Designing a minibinder against a Hymenobacter DUF6922 protein

A tryptophan on a loop is the most distinctive residue of this site, which lies on a DUF6922 domain-containing protein from Hymenobacter. The site also offers other aromatic rings, arginines and aspartates. The binder is a helical minibinder of 73 residues.

Target sequence: MEKRPTPTPEAIAPATVPLAVPAPLAEHLPTLLWDVDPDTIDPQAMARTIVQRVIQRGSKEDWAAMLEYYGRPRVQEIVETVPYMSDAAIAAVCQFFHIEKETLRCYQRKQSIPQTFNS

Starting binder sequence: SKRLFRLAIKLKRIMDKSIELVRELMREIEREYPDYKNNPYARRLYLLAKMYERGEEIDKDDLDEFIYELYDQ

A model of the two together, with the target as the first chain:
Amino acid sequence: MEKRPTPTPEAIAPATVPLAVPAPLAEHLPTLLWDVDPDTIDPQAMARTIVQRVIQRGSKEDWAAMLEYYGRPRVQEIVETVPYMSDAAIAAVCQFFHIEKETLRCYQRKQSIPQTFNS
Amino acid sequence: SKRLFRLAIKLKRIMDKSIELVRELMREIEREYPDYKNNPYARRLYLLAKMYERGEEIDKDDLDEFIYELYDQ
């Protein structure tokens, strides 16, 4: 029988990882989310906006951090449903995820929205 | 909202033409949305206009992103 309680390894919540966004992206979030109070940034609740901004203006490190935090399948699902991306972002996403631009909501919307928005 | 969409389109059409028109639009936003700071869409529209009024270059993708989001609503 064990004679004394051994200090247990610190009790951890095993399936729980820190929900903090990796440091490169975390430091960049206030800049990417220029329209949001930095004190209210919630990466869990704001995934759509964060993914959209990283795809359009994020560094390579931001992309890697985004994929690590949200996971590739969730990022792809978000990308397919966001209402807008630039043409360059559409091309990058299609190449990265190996998908056709016709599956993207943002591309479909560009085809159906009146061009008078641009004149 | 239809009102916000109209104001966003107006910003897109005037922002390269006259800073005075942008200032007038900012006043219009303040009148239509007195509590704009607590309305995420009105706040975002106002911030875009204010960035231009301050002489900052507005990324066209930021404005188009907003317009497309408003249209989707």

All structures and outcomes here are computed rather than measured, with each change judged from a predicted model of the complex. Each round makes one or more replacements in the parent, meaning the best design so far.

At the start, binder helix 3 lies against the target's Trp34 and Asp35. Helix 4 runs past the target's Tyr84 and presents acidic side chains to its arginines, while helix 1 touches its Phe117.

1. L7R+Y68A improves predicted binding and becomes the parent. Binder position 7, in helix 1, makes no lasting contact with the target as either leucine or arginine. In helix 4, Tyr68 rests against the target's Tyr84 and Lys110, whereas Ala68 sits against Pro83 and Tyr84 and keeps the backbone hydrogen bond to Arg109. A methyl group may fit this surface more easily than a bulky ring, but the two replacements arrive together, so neither can claim the gain.

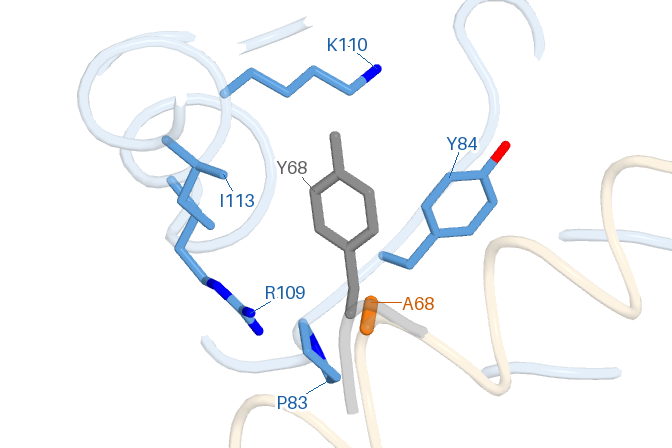
Y68A beside target Pro83, Tyr84, Arg109 and Lys110, with the old side chain in gray, the new one in orange and target residues in blue. These views use one predicted model apiece and draw its polar contacts as dashes; the text follows the consensus of the predictions, so the two can differ.

2. With D72K, computed binding goes down sharply, and the parent stays. The binder's Asp72, near the end of helix 4, forms salt bridges with the target's Arg105 and Arg109. Lysine puts a positive charge in front of those positive side chains, and the variant cannot be placed reliably on the target. The likely cause is that attraction has turned into repulsion.

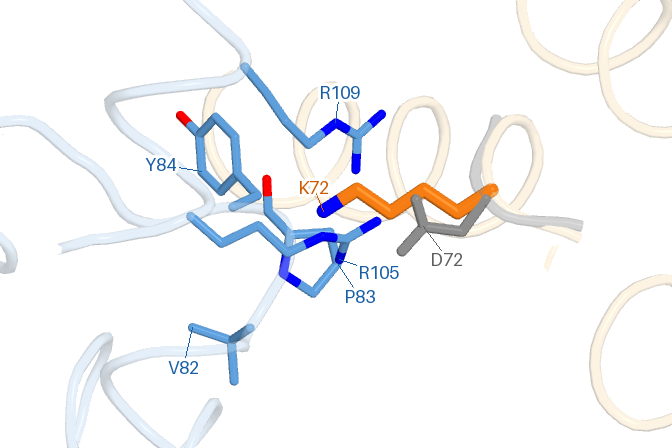
D72K, with the variant laid onto the parent's pose, near target Pro83, Arg105 and Arg109.

3. M51F+E65N greatly reduces predicted binding and is dropped. In the parent, Met51 of helix 3 touches the target's Trp34, while Glu65 of helix 4 lies against the target's Gln52 and Tyr84 and pairs with Arg53. The variant has no dependable modelled position. Phenylalanine is more rigid than methionine and may crowd the tryptophan, and asparagine has neither the charge nor the reach of glutamate. Either replacement, or both, could be responsible.

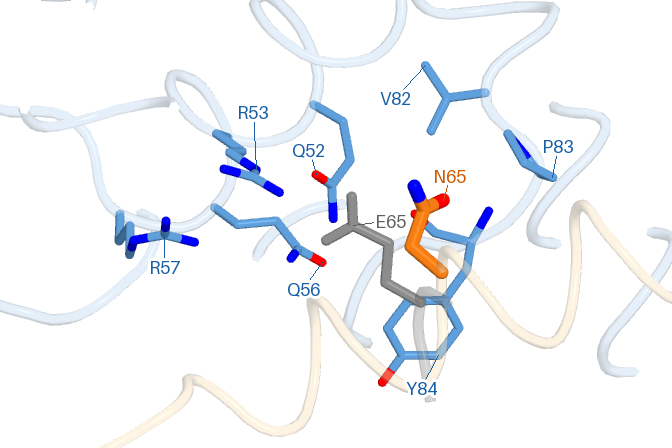
E65N among target Gln52, Arg53, Gln56, Arg57 and Tyr84.

4. After R43K, predicted binding is essentially unchanged, so the parent keeps its arginine. Arg43, in helix 3, only grazes the target loop from Asp35 to Asp37, whereas Lys43 forms a salt bridge with Asp37. Elsewhere, binder Glu65 gains packing against target Arg53, and binder Leu47 loses its contact with target Asp35. These shifts may cancel, or the new bridge may be worth little, as is common where water competes for the charges.

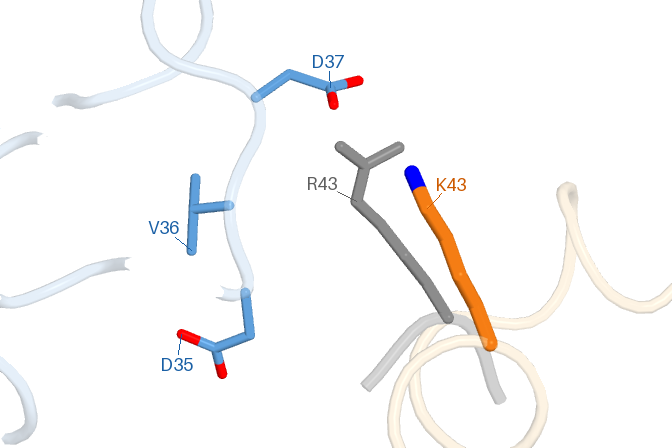
R43K next to target Asp35, Val36 and Asp37.

5. For D59A+E65N, computed binding goes down, and neither replacement is kept. The binder's Asp59, in the loop before helix 4, has a salt bridge to target Arg57 that alanine cannot make. Asn65 still touches the target's Tyr84 but gives up Gln52 and the bridge to Arg53. Binder Leu47 and Asp62 pick up contacts with target Trp34, apparently too little to offset the missing charges. E65N also appears in the heavier loss of round 3, which hints that M51F does harm of its own there.

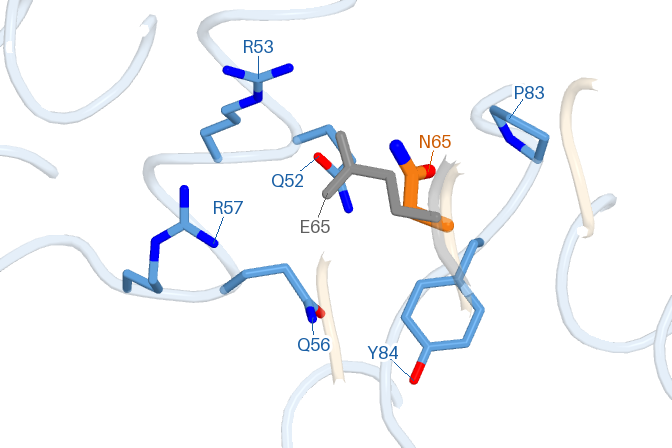
E65N with target Gln52, Arg53, Arg57 and Tyr84 around it.

6. D62E brings a large improvement in predicted binding and is carried forward. In helix 4, Asp62 already touches the target's Trp34 and forms a salt bridge with Arg57. Glutamate keeps both interactions and, being one methylene longer, also lies against the arginine. Its neighbours adjust: binder Leu47 reaches Trp34, and binder Glu65 moves its salt bridge from target Arg53 to Arg57. Since the charge is the same, the gain probably comes from reach, which lets the binder's acids gather more closely around Arg57.

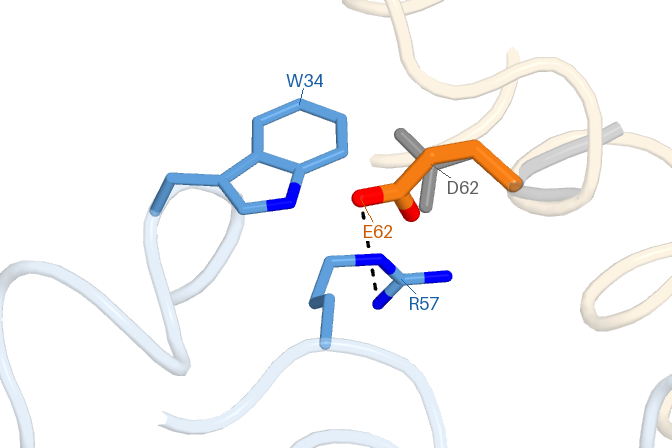
D62E with target Trp34 and Arg57.

7. I58V leaves predicted binding about where it was and is not adopted. Binder position 58 lies in the loop before helix 4, and neither side chain holds a stable contact with the target. Binder Leu47 slips away from target Asp35 at no evident cost. Trimming one carbon from a residue that does not engage the target seems to matter little here.

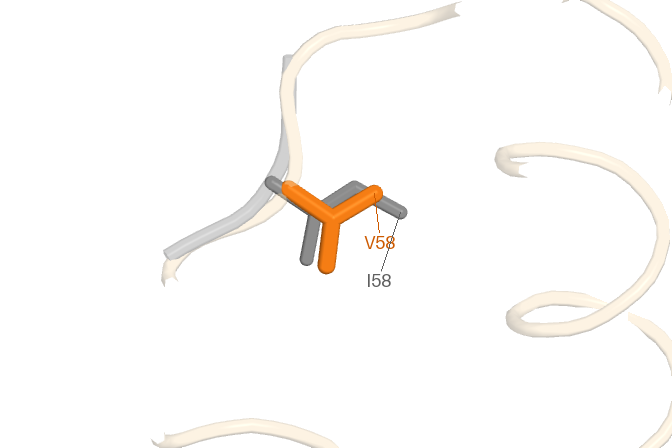
I58V, with no target residue close enough to be drawn.

8. Computed binding goes down steeply with L47F+I67N, so the parent stands. Leu47, in helix 3, nestles against the target's Trp34 and Asp35, while Ile67, in helix 4, has no regular partner on the target. The variant yields no trustworthy arrangement of the two proteins. Phenylalanine could be too bulky beside the tryptophan, and a polar asparagine could weaken the binder's own hydrophobic packing, but this round cannot separate the two effects.

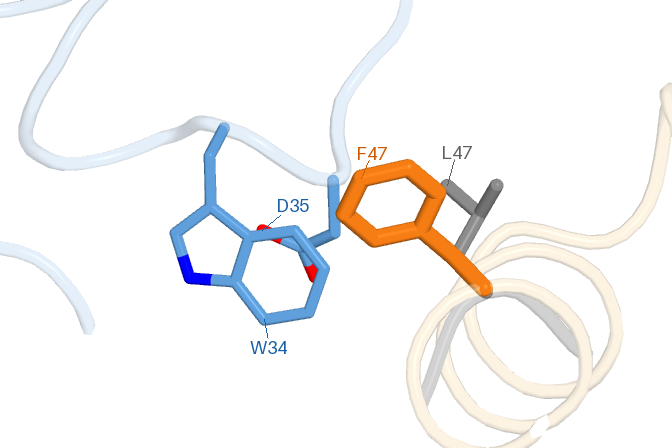
L47F, with the variant superimposed on the parent's pose, beside target Trp34 and Asp35.

9. With D64M, computed binding goes up, giving a new parent. Asp64, in helix 4, touches only the target's Tyr84, whereas Met64 lies against both Tyr84 and Phe117. Binder Ala68 also gains Phe117 and binder Lys60 meets target Ser119, although binder Asp59 loses its packing against Arg57. A long, flexible, nonpolar side chain plausibly suits these aromatic rings better than a carboxylate, which is costly to shield from water.

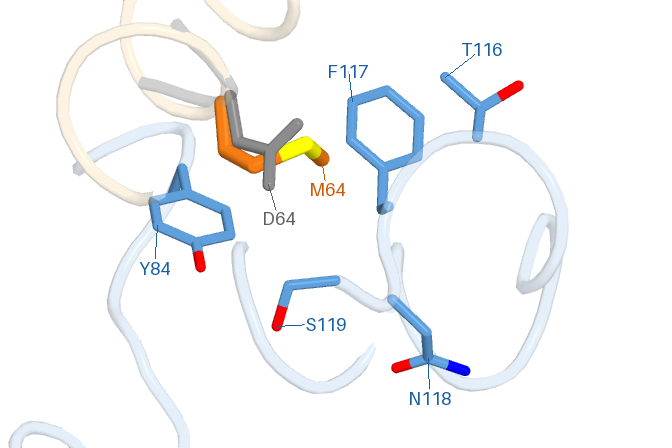
D64M near target Tyr84, Phe117 and Ser119.

10. L48D strongly reduces predicted binding and is discarded. The binder's Leu48, in helix 3, presses against the target's Trp34, and with aspartate there the model finds no convincing way to seat the binder. The chemistry is the reverse of round 9: a charge replaces a hydrophobic group next to an aromatic ring, probably losing packing and making burial unfavorable at the same time.

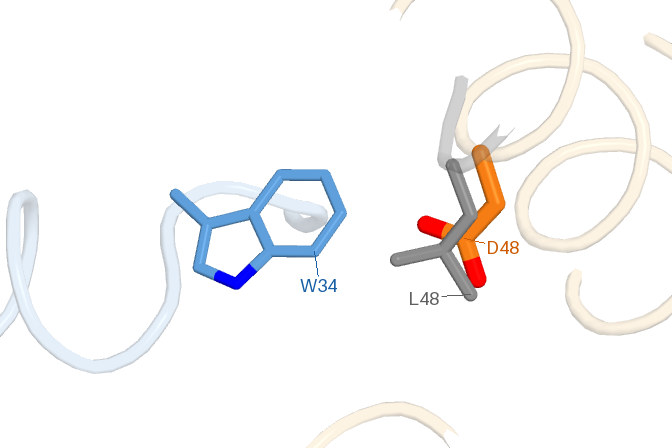
L48D beside target Trp34.

11. Predicted binding is much reduced by E65Q+D72E, and the parent is retained. Binder Gln65 still lies against the target's Gln52 and Tyr84 and gains a hydrogen bond to Gln52, but it lacks glutamate's hydrogen bond to Gln56 and salt bridge to Arg57. Binder Glu72 keeps the bridge to target Arg105 and touches Pro83, yet now only leans on Arg109. The contacts of binder Lys60 with Ser119 and Ala68 with Phe117 also vanish. Both replacements look conservative, but each removes a charge pairing, and their shares of the loss are unknown.

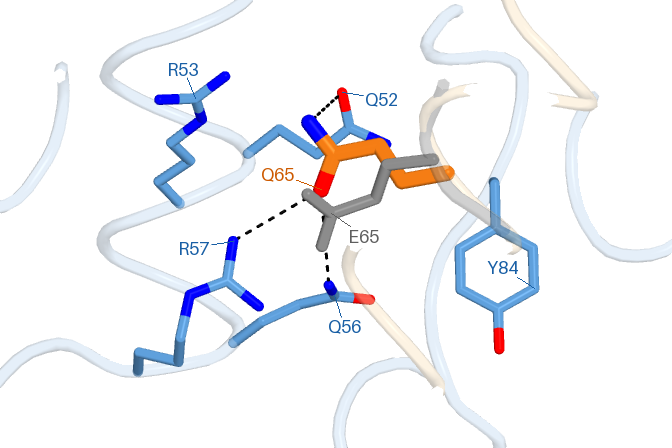
E65Q among target Gln52, Gln56, Arg57 and Tyr84.

12. K60E+M64D sends computed binding far down and is set aside. At the start of helix 4, Glu60 no longer reaches the target's Ser119, and Asp64 keeps Tyr84 but lets go of Phe117. Farther along, binder Tyr71 parts from target Arg109 and Ile113, while binder Asp59 regains packing against Arg57. M64D undoes round 9, which likely explains part of the drop. The loss is larger than that earlier gain, suggesting that K60E adds a cost, perhaps by placing another acid in an already acidic stretch.

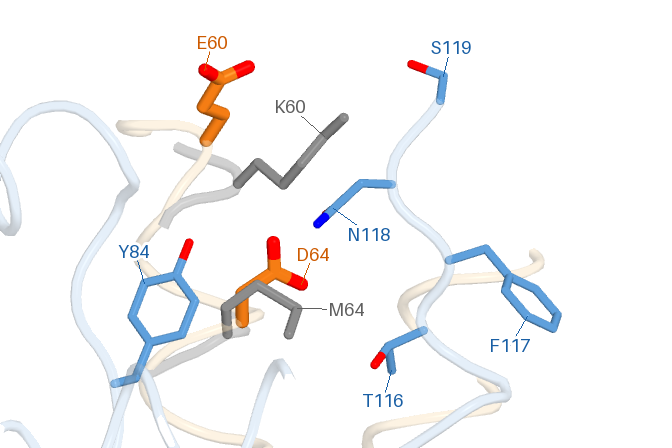
K60E+M64D near target Tyr84, Phe117 and Ser119.

13. Under D72Y, predicted binding is severely reduced, so Asp72 stays in the binder. Tyrosine cannot form the salt bridges to the target's Arg105 and Arg109, and the variant's placement becomes uncertain. Unlike the lysine of round 2, it carries no positive charge, so repulsion cannot account for both results. The shared explanation is more likely the loss of a compact acid beside these arginines.

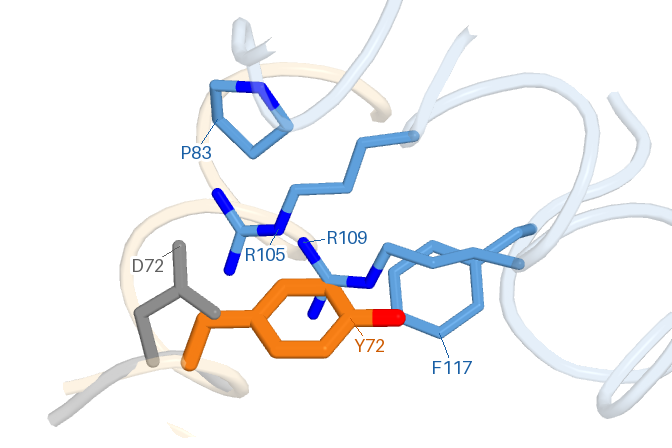
D72Y, with the variant overlaid on the parent's pose, near target Pro83, Arg105, Arg109 and Phe117.

14. L48V makes computed binding go down by a wide margin and is not kept. Valine only brushes the target's Trp34, where leucine makes full contact. Binder Ile58 and Ile9 gain contacts with target Trp34 and Phe117 respectively, but binder Glu62 leaves Trp34, Lys60 leaves Ser119, and Asp59 loses its bridge to Arg57. Taken with round 10, this suggests that position 48 needs leucine's length and shape as well as its hydrophobicity.

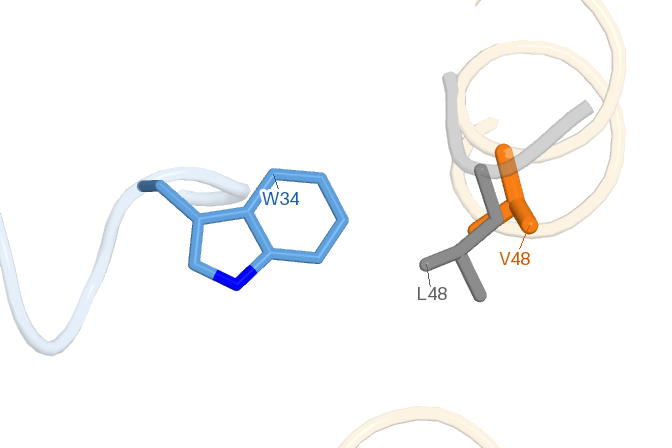
L48V next to target Trp34.

15. Predicted binding is improved with R3I+F66L, which becomes the parent. Neither binder position 3, in helix 1, nor position 66, in helix 4, is in steady touch with the target before or after, so the contacts do not explain the result. An effect on the binder's own fold is possible, and either replacement could be its source.

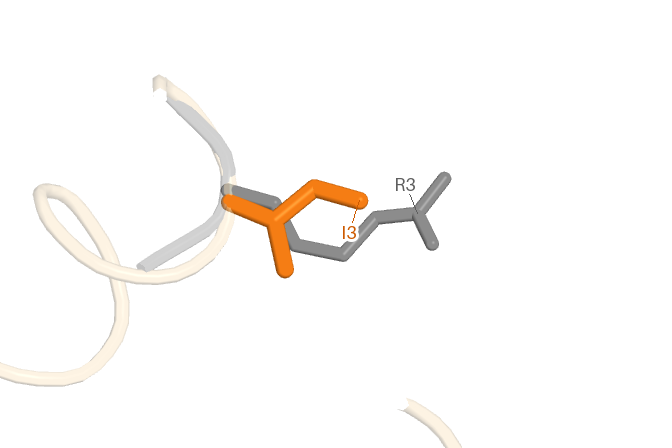
R3I, with no target residue near enough to appear.

16. With E65I, computed binding goes down heavily, and the parent remains. Isoleucine preserves packing against the target's Gln52 and Tyr84 but cannot hydrogen-bond to Gln56 or pair with Arg57. The binder shifts on the target: its Glu62 abandons Arg57 for Arg53, and its Met64 loses Phe117, which binder Arg6 now touches. This single replacement suggests that the polar end of Glu65 helps hold the whole interface in register, in line with the losses in every round that puts asparagine or glutamine there.

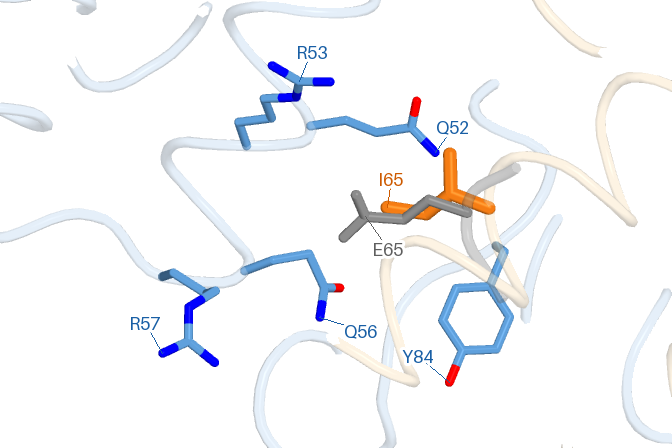
E65I among target Gln52, Arg53, Gln56, Arg57 and Tyr84.

The best design overall is the one from round 15. It carries R3I+L7R+D62E+D64M+F66L+Y68A, its predicted binding is greatly improved over the start, and its interface is modelled with confidence.

Final binder sequence: SKILFRRAIKLKRIMDKSIELVRELMREIEREYPDYKNNPYARRLYLLAKMYERGEEIDKDELMELIAELYDQ

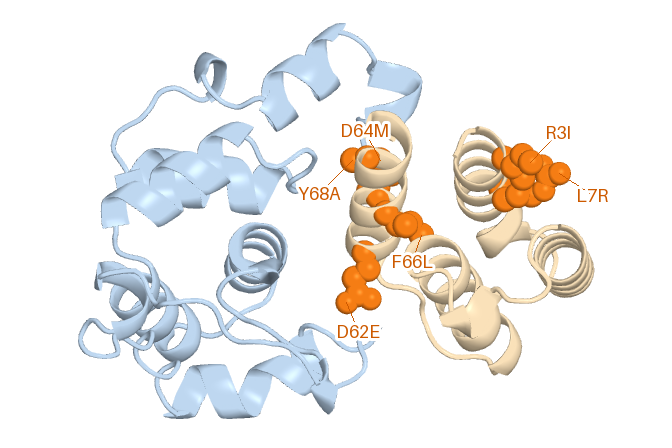
The whole final complex, with the target in pale blue, the binder in pale orange and the side chains that differ from the start as orange spheres.

Against this target, the predictions favor a binder whose acids meet the target's arginines at suitable distances. Binder Glu62 and Glu65, supported by Asp59, surround target Arg57, and they also hydrogen-bond to Trp34 and Gln56 respectively. Position 62 does much better with the longer acid, while aspartate is the best residue tried at position 72, facing target Arg105 and Arg109.

Around the target's aromatic rings, the predictions favor well-fitted nonpolar side chains: Leu48, with Leu47 beside it, on Trp34, and Met64 on Tyr84 and Phe117. Ala68 also fits against the latter pair, although its benefit is never isolated. Binder Arg44, Asp61 and Tyr71 complete the interface near target Asp35, Tyr84 and Ile113 respectively, but their importance is untested.

The changes to avoid, by these predictions, are removing the negative charge at binder position 65 or 72, shortening or charging Leu48, and returning position 64 to aspartate. Positions 43 and 58 tolerate the conservative replacements tried, with no clear gain in computed binding.